The target is the transcriptional regulatory protein TcrA from Planctomycetia, possibly a single domain of it: MTQIFSPSTLLLVDDEPHIVSLLSTLIKRSFSDRIRLEVMTDPRQALARIEEGGLDILLTDLQMPLVSGLDLLRAARRRSIATEVIFLTGQSTQEALLEALENGASDYLLKPVNDHQQFVELIEQYHARQNRWRQALGDTWRRRKAPSETAL

The starting binder is a 125-residue nanobody: QVQLVESGGGSVQAGGSLRLSCAASGTTLGIRTFGWFRQAPGKEREGVAALLSRFGKTYYADSVKGRFTVSLDNAKNTVYLQMNSLKPEDTALYYCAAMIGYPHDPLDPEYYDYWGQGTQVTVSA

Folding the sequences together gives this model.
């Protein structure tokens, strides 16, 4: 059976250019055209971009001056509950991470990203979940009755 | 793909205890949340308990608070549901579920990606 895949649109936000460069390279190398990558180091530009809609995955630094990752999360959730929001965090308290999760974040990832394969595999998991939702053309099990019809 | 296999169901008299187990296998890298759900005949599946694995934070339906405890053994990739002070209304088919990342509502079955086949719990008066 041929699966239909469509690109996930991913916005990467981190105000540290070397982090953006590394992660951009990993994503482009591993996903090519399966992920439409957008990259920003200015969180104010990221906020404006999020408000336009059309993002499937937001990968953002949690702590940035003036416009925080939590501000971006709140904007993303006002646009769509389906957008996967993943925080990049280097030095965040457990309390800050739990607050982000309670505000609707999908996950977090520790910086520095030393295990490149693990990073790519995590992004693959979120991309695959987005595609499973889009493949509902012949399968609506998630919309009909959660979980009474497994693999339905 | 993640496979979940429940065990530990059975019959018990009211006031008794059972411990359910759910062994997870396969590609579990992104799994951050486990949940227990149940479905009684003629009713919709409902959330019972959930656990955020990296935080150890747990959630419970009001009907089971203080009686049920969810826990995780990371070394065995096995999640448990300890059910104490069981009541006849706890009779149901119990399912283990798992998801990538974290849900907005941990007891909402719509968020969960992977499901087990279920294990029957029957509580007689």

Residues are numbered sequentially along each chain, not by an antibody scheme. The site on TcrA spans a helix from Q94 to N103, a loop leading into the strand residues D107 and Y108, and a helix from Q118 to W133. It mixes leucines and tyrosines with acidic and basic side chains.

All structures and effects here come from comparing computed predictions, and none is measured. The starting nanobody, which has no reliable modelled pose, is the first running best. Mutations always refer to the binder.

The candidate bearing G30N/I100P/Y112A is predicted to engage the target less tightly than the running best does. Proline removes a backbone NH from CDR3 and alanine removes a ring, but neither version docks convincingly, so no contact explains the drop.

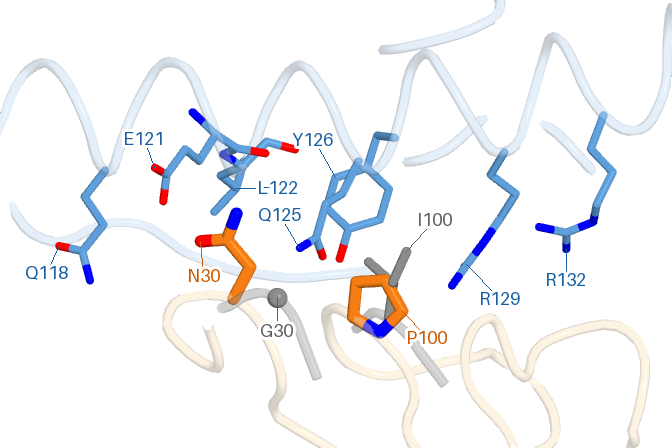
I100P and G30N near target Q125, Y126 and R129, with old side chains gray, new ones orange and target residues blue. Only one of the repeated predictions is pictured each time, with dashes for its possible hydrogen bonds; the discussion ignores those that don't recur across predictions.

Relative to the running best, G101S/H104F seems to disfavor complex formation in the model. CDR3 gains a hydroxyl and a greasier ring, and its placement stays uncertain.

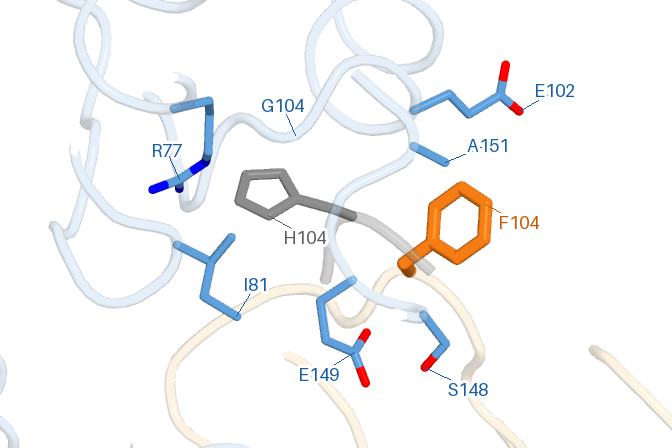
H104F near target R77, I81 and E102.

G30R/Y112Q/Y114G weakens predicted affinity. It adds positive charge to CDR1 and strips aromatics from the end of CDR3, without producing an interface to interpret.

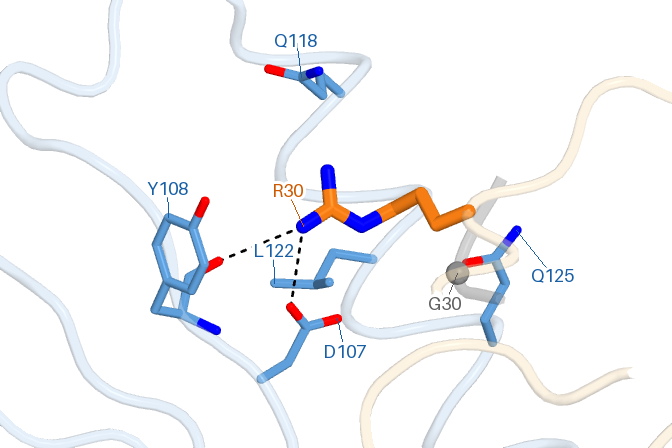
G30R near target D107, Y108 and Q125.

Computationally, the binder carrying I100Q/H104D/D113E compares unfavorably with the running best. This more polar, more acidic CDR3 also finds no dependable position.

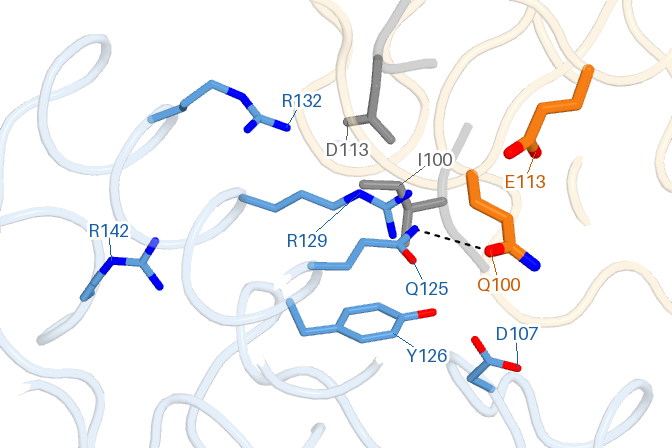
I100Q and D113E near target Y126, R129 and R132.

With I100V installed, the nanobody is expected to be an inferior binder. Valine is just one carbon smaller, and with both poses uncertain, the reason is unclear.

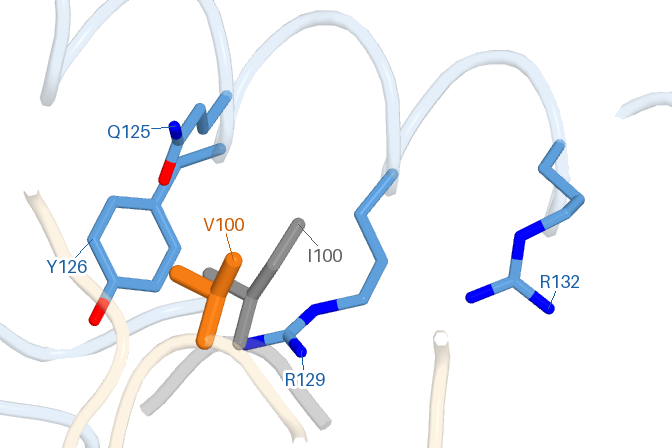
I100V near target Q125, Y126 and R129.

The binder bearing D113M is modelled to hold the target less tightly than the running best does. CDR3 trades a negative charge for a flexible hydrophobic chain and remains unplaced.

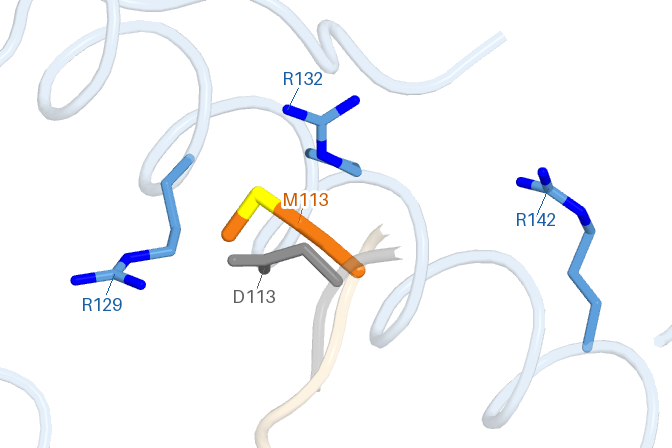
D113M near target R129, R132 and R142.

T27Y/H104E/D113Y appears to work against complex formation in the prediction. New tyrosines in CDR1 and CDR3, with a relocated acid, do not settle the docking.

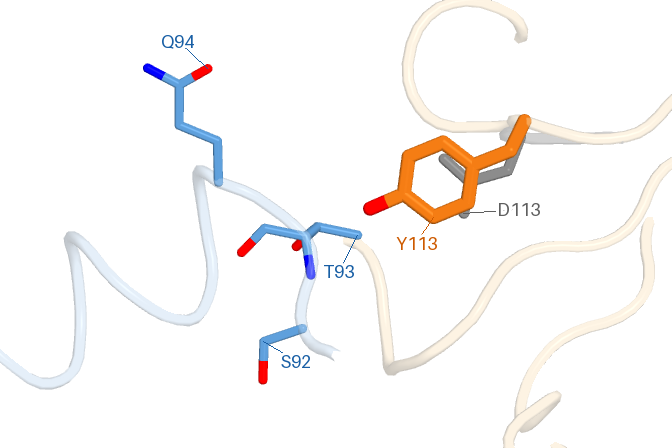
D113Y near target S92, T93 and Q94, with the old binder overlaid on the new pose.

G101L/Y112H/D113G lowers computed affinity. All three mutations lie in CDR3, and again no trustworthy contacts account for the result. The starting sequence remains the running best.

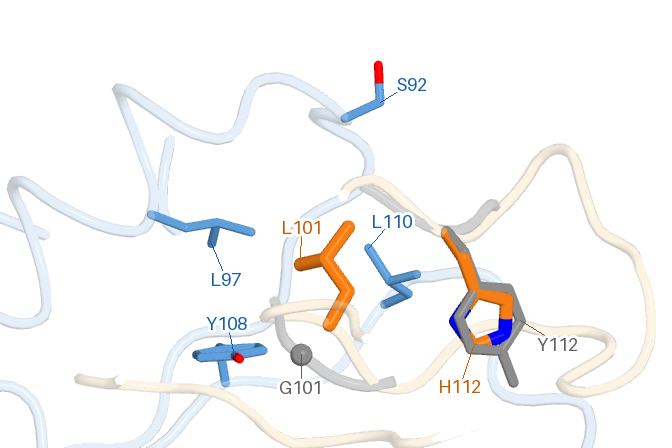
G101L and Y112H near target L97, Y108 and L110, with the old binder overlaid on the new pose.

Computationally, the binder carrying F55I/H104R binds favorably compared with the running best, and takes its place. A credible pose now appears. In CDR2, I55 rests against target Q94 and makes a backbone hydrogen bond to it. In CDR3, R104 lies against target I81 and hydrogen-bonds to its backbone, despite a like charge nearby on target R77. Either mutation, or both, could be responsible.

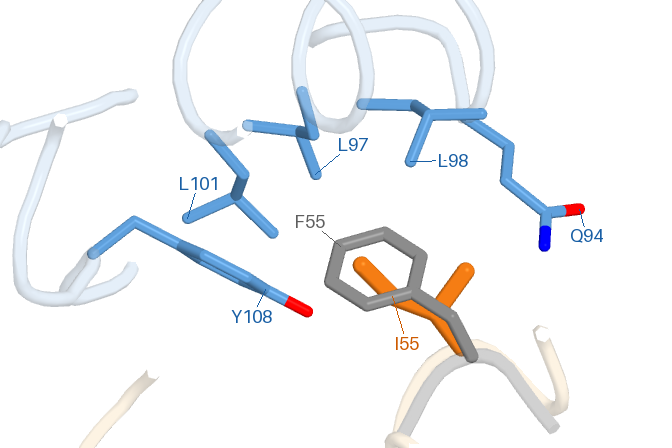
F55I near target Q94, L97, L98 and L101.

With L29F/G101S installed, the candidate is predicted to be a far inferior binder, and the pose dissolves. Binder L29 had leaned on target Q118 and E121, with a backbone hydrogen bond to Q125, while binder G101 grazed target S106, D107 and Y126. Both replacements are larger, so crowding is plausible at either spot.

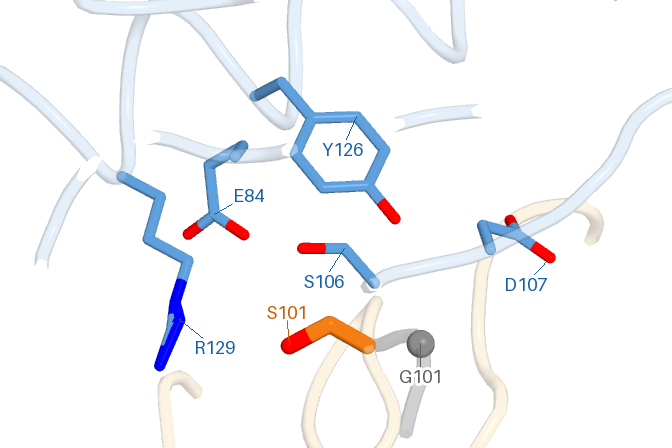
G101S near target S106, D107 and Y126.

The binder bearing L29I/I100N/R104K is expected to engage the target far less tightly than the running best does, and it too loses its pose. Binder I100 had nestled against target Q125 and Y126, with a backbone hydrogen bond to R129. Asparagine offers less hydrophobic surface there, and lysine at 104 has fewer hydrogen-bond donors than arginine, but the effects cannot be separated.

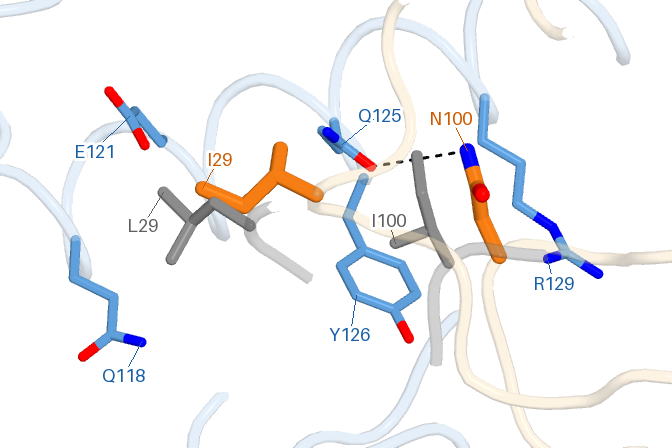
I100N and L29I near target Q118, E121, Q125 and Y126.

L29I/E110T seems to leave predicted complex formation about unchanged, and is not kept. Binder I29 still meets target Q118 and E121 but drops the bond to Q125, while position 110 has no lasting contact either way. Binder R54 gains a hydrogen bond to the backbone of target Y108, and binder D113 loses its salt bridge to target R132. Since L29I is tolerated here, I100N or R104K is the likelier cause of the previous collapse.

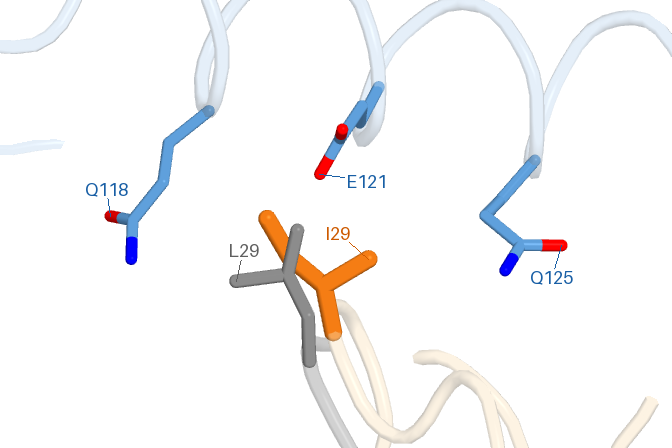
L29I near target Q118, E121 and Q125.

R54K/Y111G leaves modelled affinity roughly as it is, so the running best stands. Binder R54 had a salt bridge to target D107 and lay against Y108. Lysine keeps neither contact and the pose shifts, while position 111 makes no consistent contact before or after. That salt bridge looks dispensable.

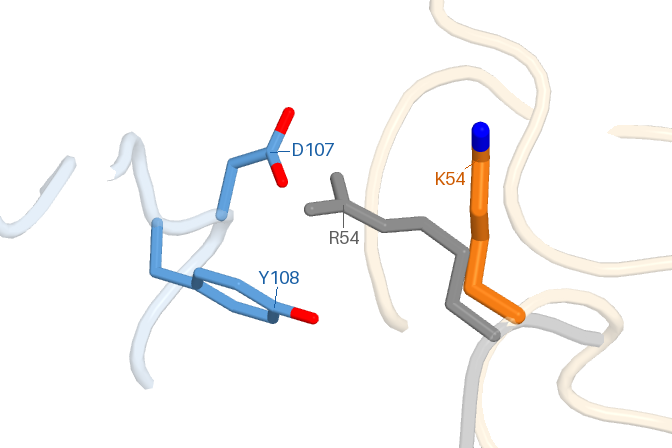
R54K near target D107 and Y108.

Computationally, the binder carrying R54Y fares worse than the running best, and its pose becomes uncertain. Lysine also gave up the contacts with target D107 and Y108, so the trouble may be a rigid, neutral ring where a flexible, positive chain is tolerated.

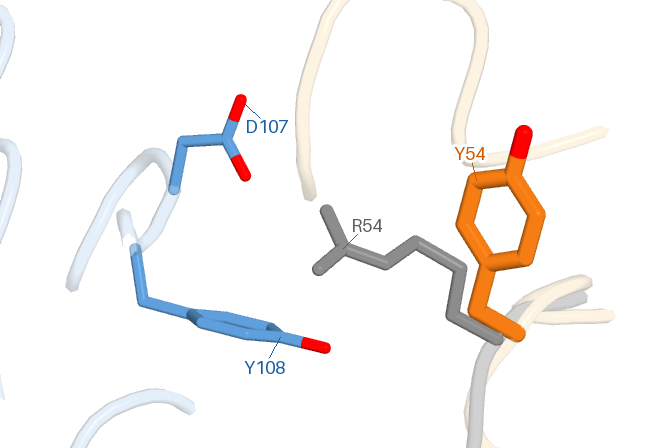
R54Y near target D107 and Y108.

With G30V installed, the nanobody is predicted to be a weaker binder, with no reliable pose. Binder G30 only brushed target L122 and Q125. A branched side chain may be hard to accommodate in this version of CDR1.

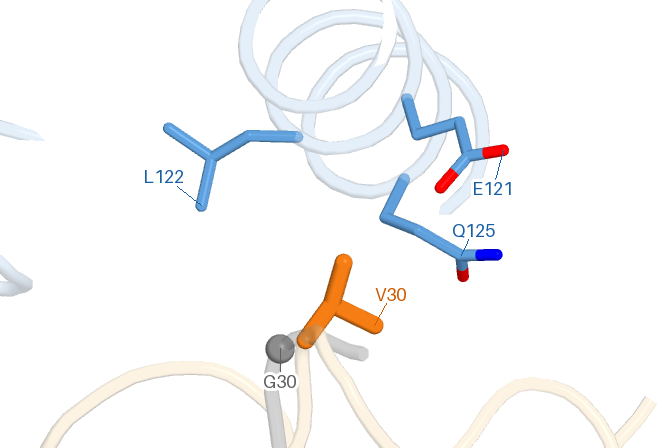
G30V near target E121, L122 and Q125.

The binder bearing L29H/R32K/Y102M is modelled to engage the target far more tightly, and becomes the running best. In CDR1, H29 keeps leucine's contact with target Q118 but not those with E121 and Q125. Binder K32 preserves arginine's salt bridge to target D107 and also reaches Y108. In CDR3, M102 retains tyrosine's contacts with target L101 and D107 and its backbone-to-backbone hydrogen bond with S106, while letting go of Y108.

The pose shifts as well. Binder R54 loses its salt bridge to target D107, while binder L52 and I55 settle against target L101 and L97, respectively. Better burial of those leucines may explain the gain, though no single mutation can claim it.

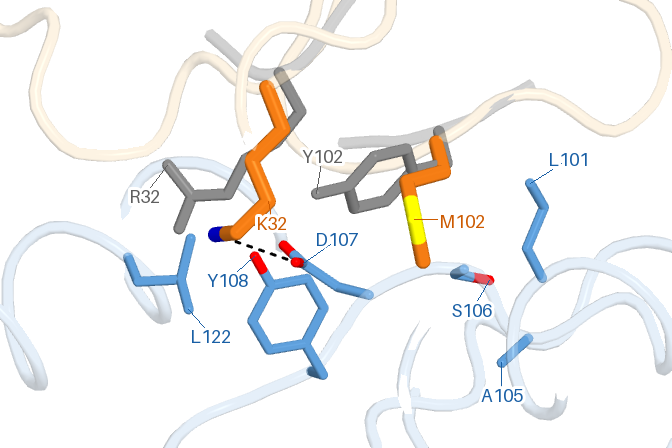
Y102M and R32K near target L101, S106, D107 and Y108.

Relative to the running best, P103T is predicted to favor complex formation, and it is carried forward. Proline and threonine both merely skim target L101. The real change is next door, where binder R104 leaves target I81 and the repulsive R77, lies against L101 and E102, and hydrogen-bonds to the E102 backbone. Removing proline's constraint probably lets CDR3 move the arginine to friendlier surroundings.

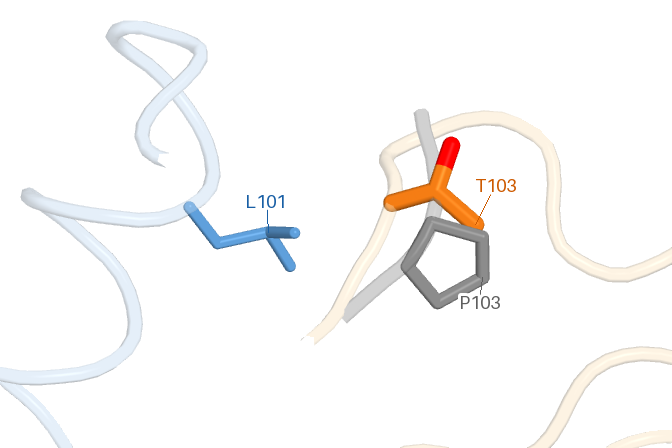
P103T near target L101.

G30V/G56D leaves predicted affinity about the same, and is not adopted. Binder V30 makes fuller contact with target L122 and Q125 than glycine did. Binder D56 and R54 gain backbone hydrogen bonds to target Q94, but binder I55 loses its own, as does binder T27 with target Q125. These trades may cancel. Valine's earlier penalty evidently depends on context, perhaps the shifted pose or the accompanying G56D.

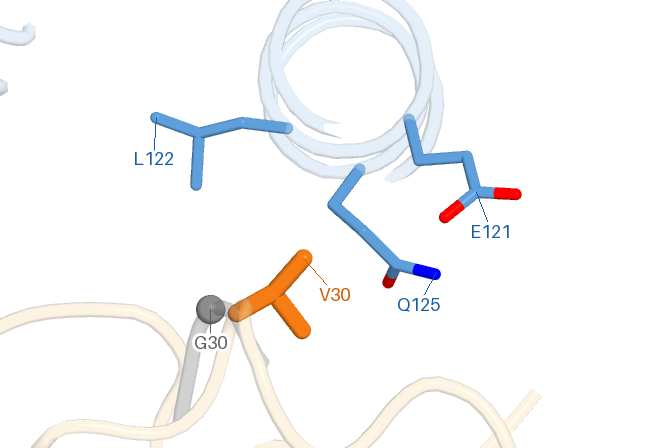
G30V near target E121, L122 and Q125.

The best design overall carries L29H/R32K/F55I/Y102M/P103T/H104R. It has a confidently modelled interface and is predicted to bind far better than the start: QVQLVESGGGSVQAGGSLRLSCAASGTTHGIKTFGWFRQAPGKEREGVAALLSRIGKTYYADSVKGRFTVSLDNAKNTVYLQMNSLKPEDTALYYCAAMIGMTRDPLDPEYYDYWGQGTQVTVSA

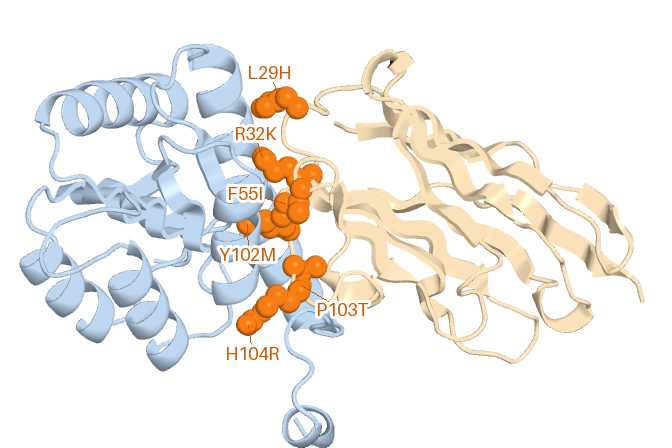
The whole final complex, with the target pale blue, the binder pale orange and side chains that differ from the start as orange spheres.

The predictions favor hydrophobic side chains gathered around target L101. Binder L52 meets that leucine, I55 covers it along with L97 and L98, and M102 spans target A100, L101, A105, D107 and Y108 while pairing its backbone with S106. On the other helix, binder I100 supplies an aliphatic surface for target Q125, Y126 and R129.

Around that core, the models favor matched charges and hydrogen bonds. Binder K32 pairs with target D107, and binder D113 with target R129 and R132. Binder T27 hydrogen-bonds to target Q125, and binder H29 to E121 and the Q118 backbone. Binder R54 rests on target Y108, and binder R104 sits best by target E102, with threonine rather than proline before it.

The clearest thing to avoid is tyrosine at binder 54, while valine at 30 is at best neutral. Replacing binder I100 or G101 also looks risky, since every candidate that does so has weaker predicted binding, though most carry other mutations too.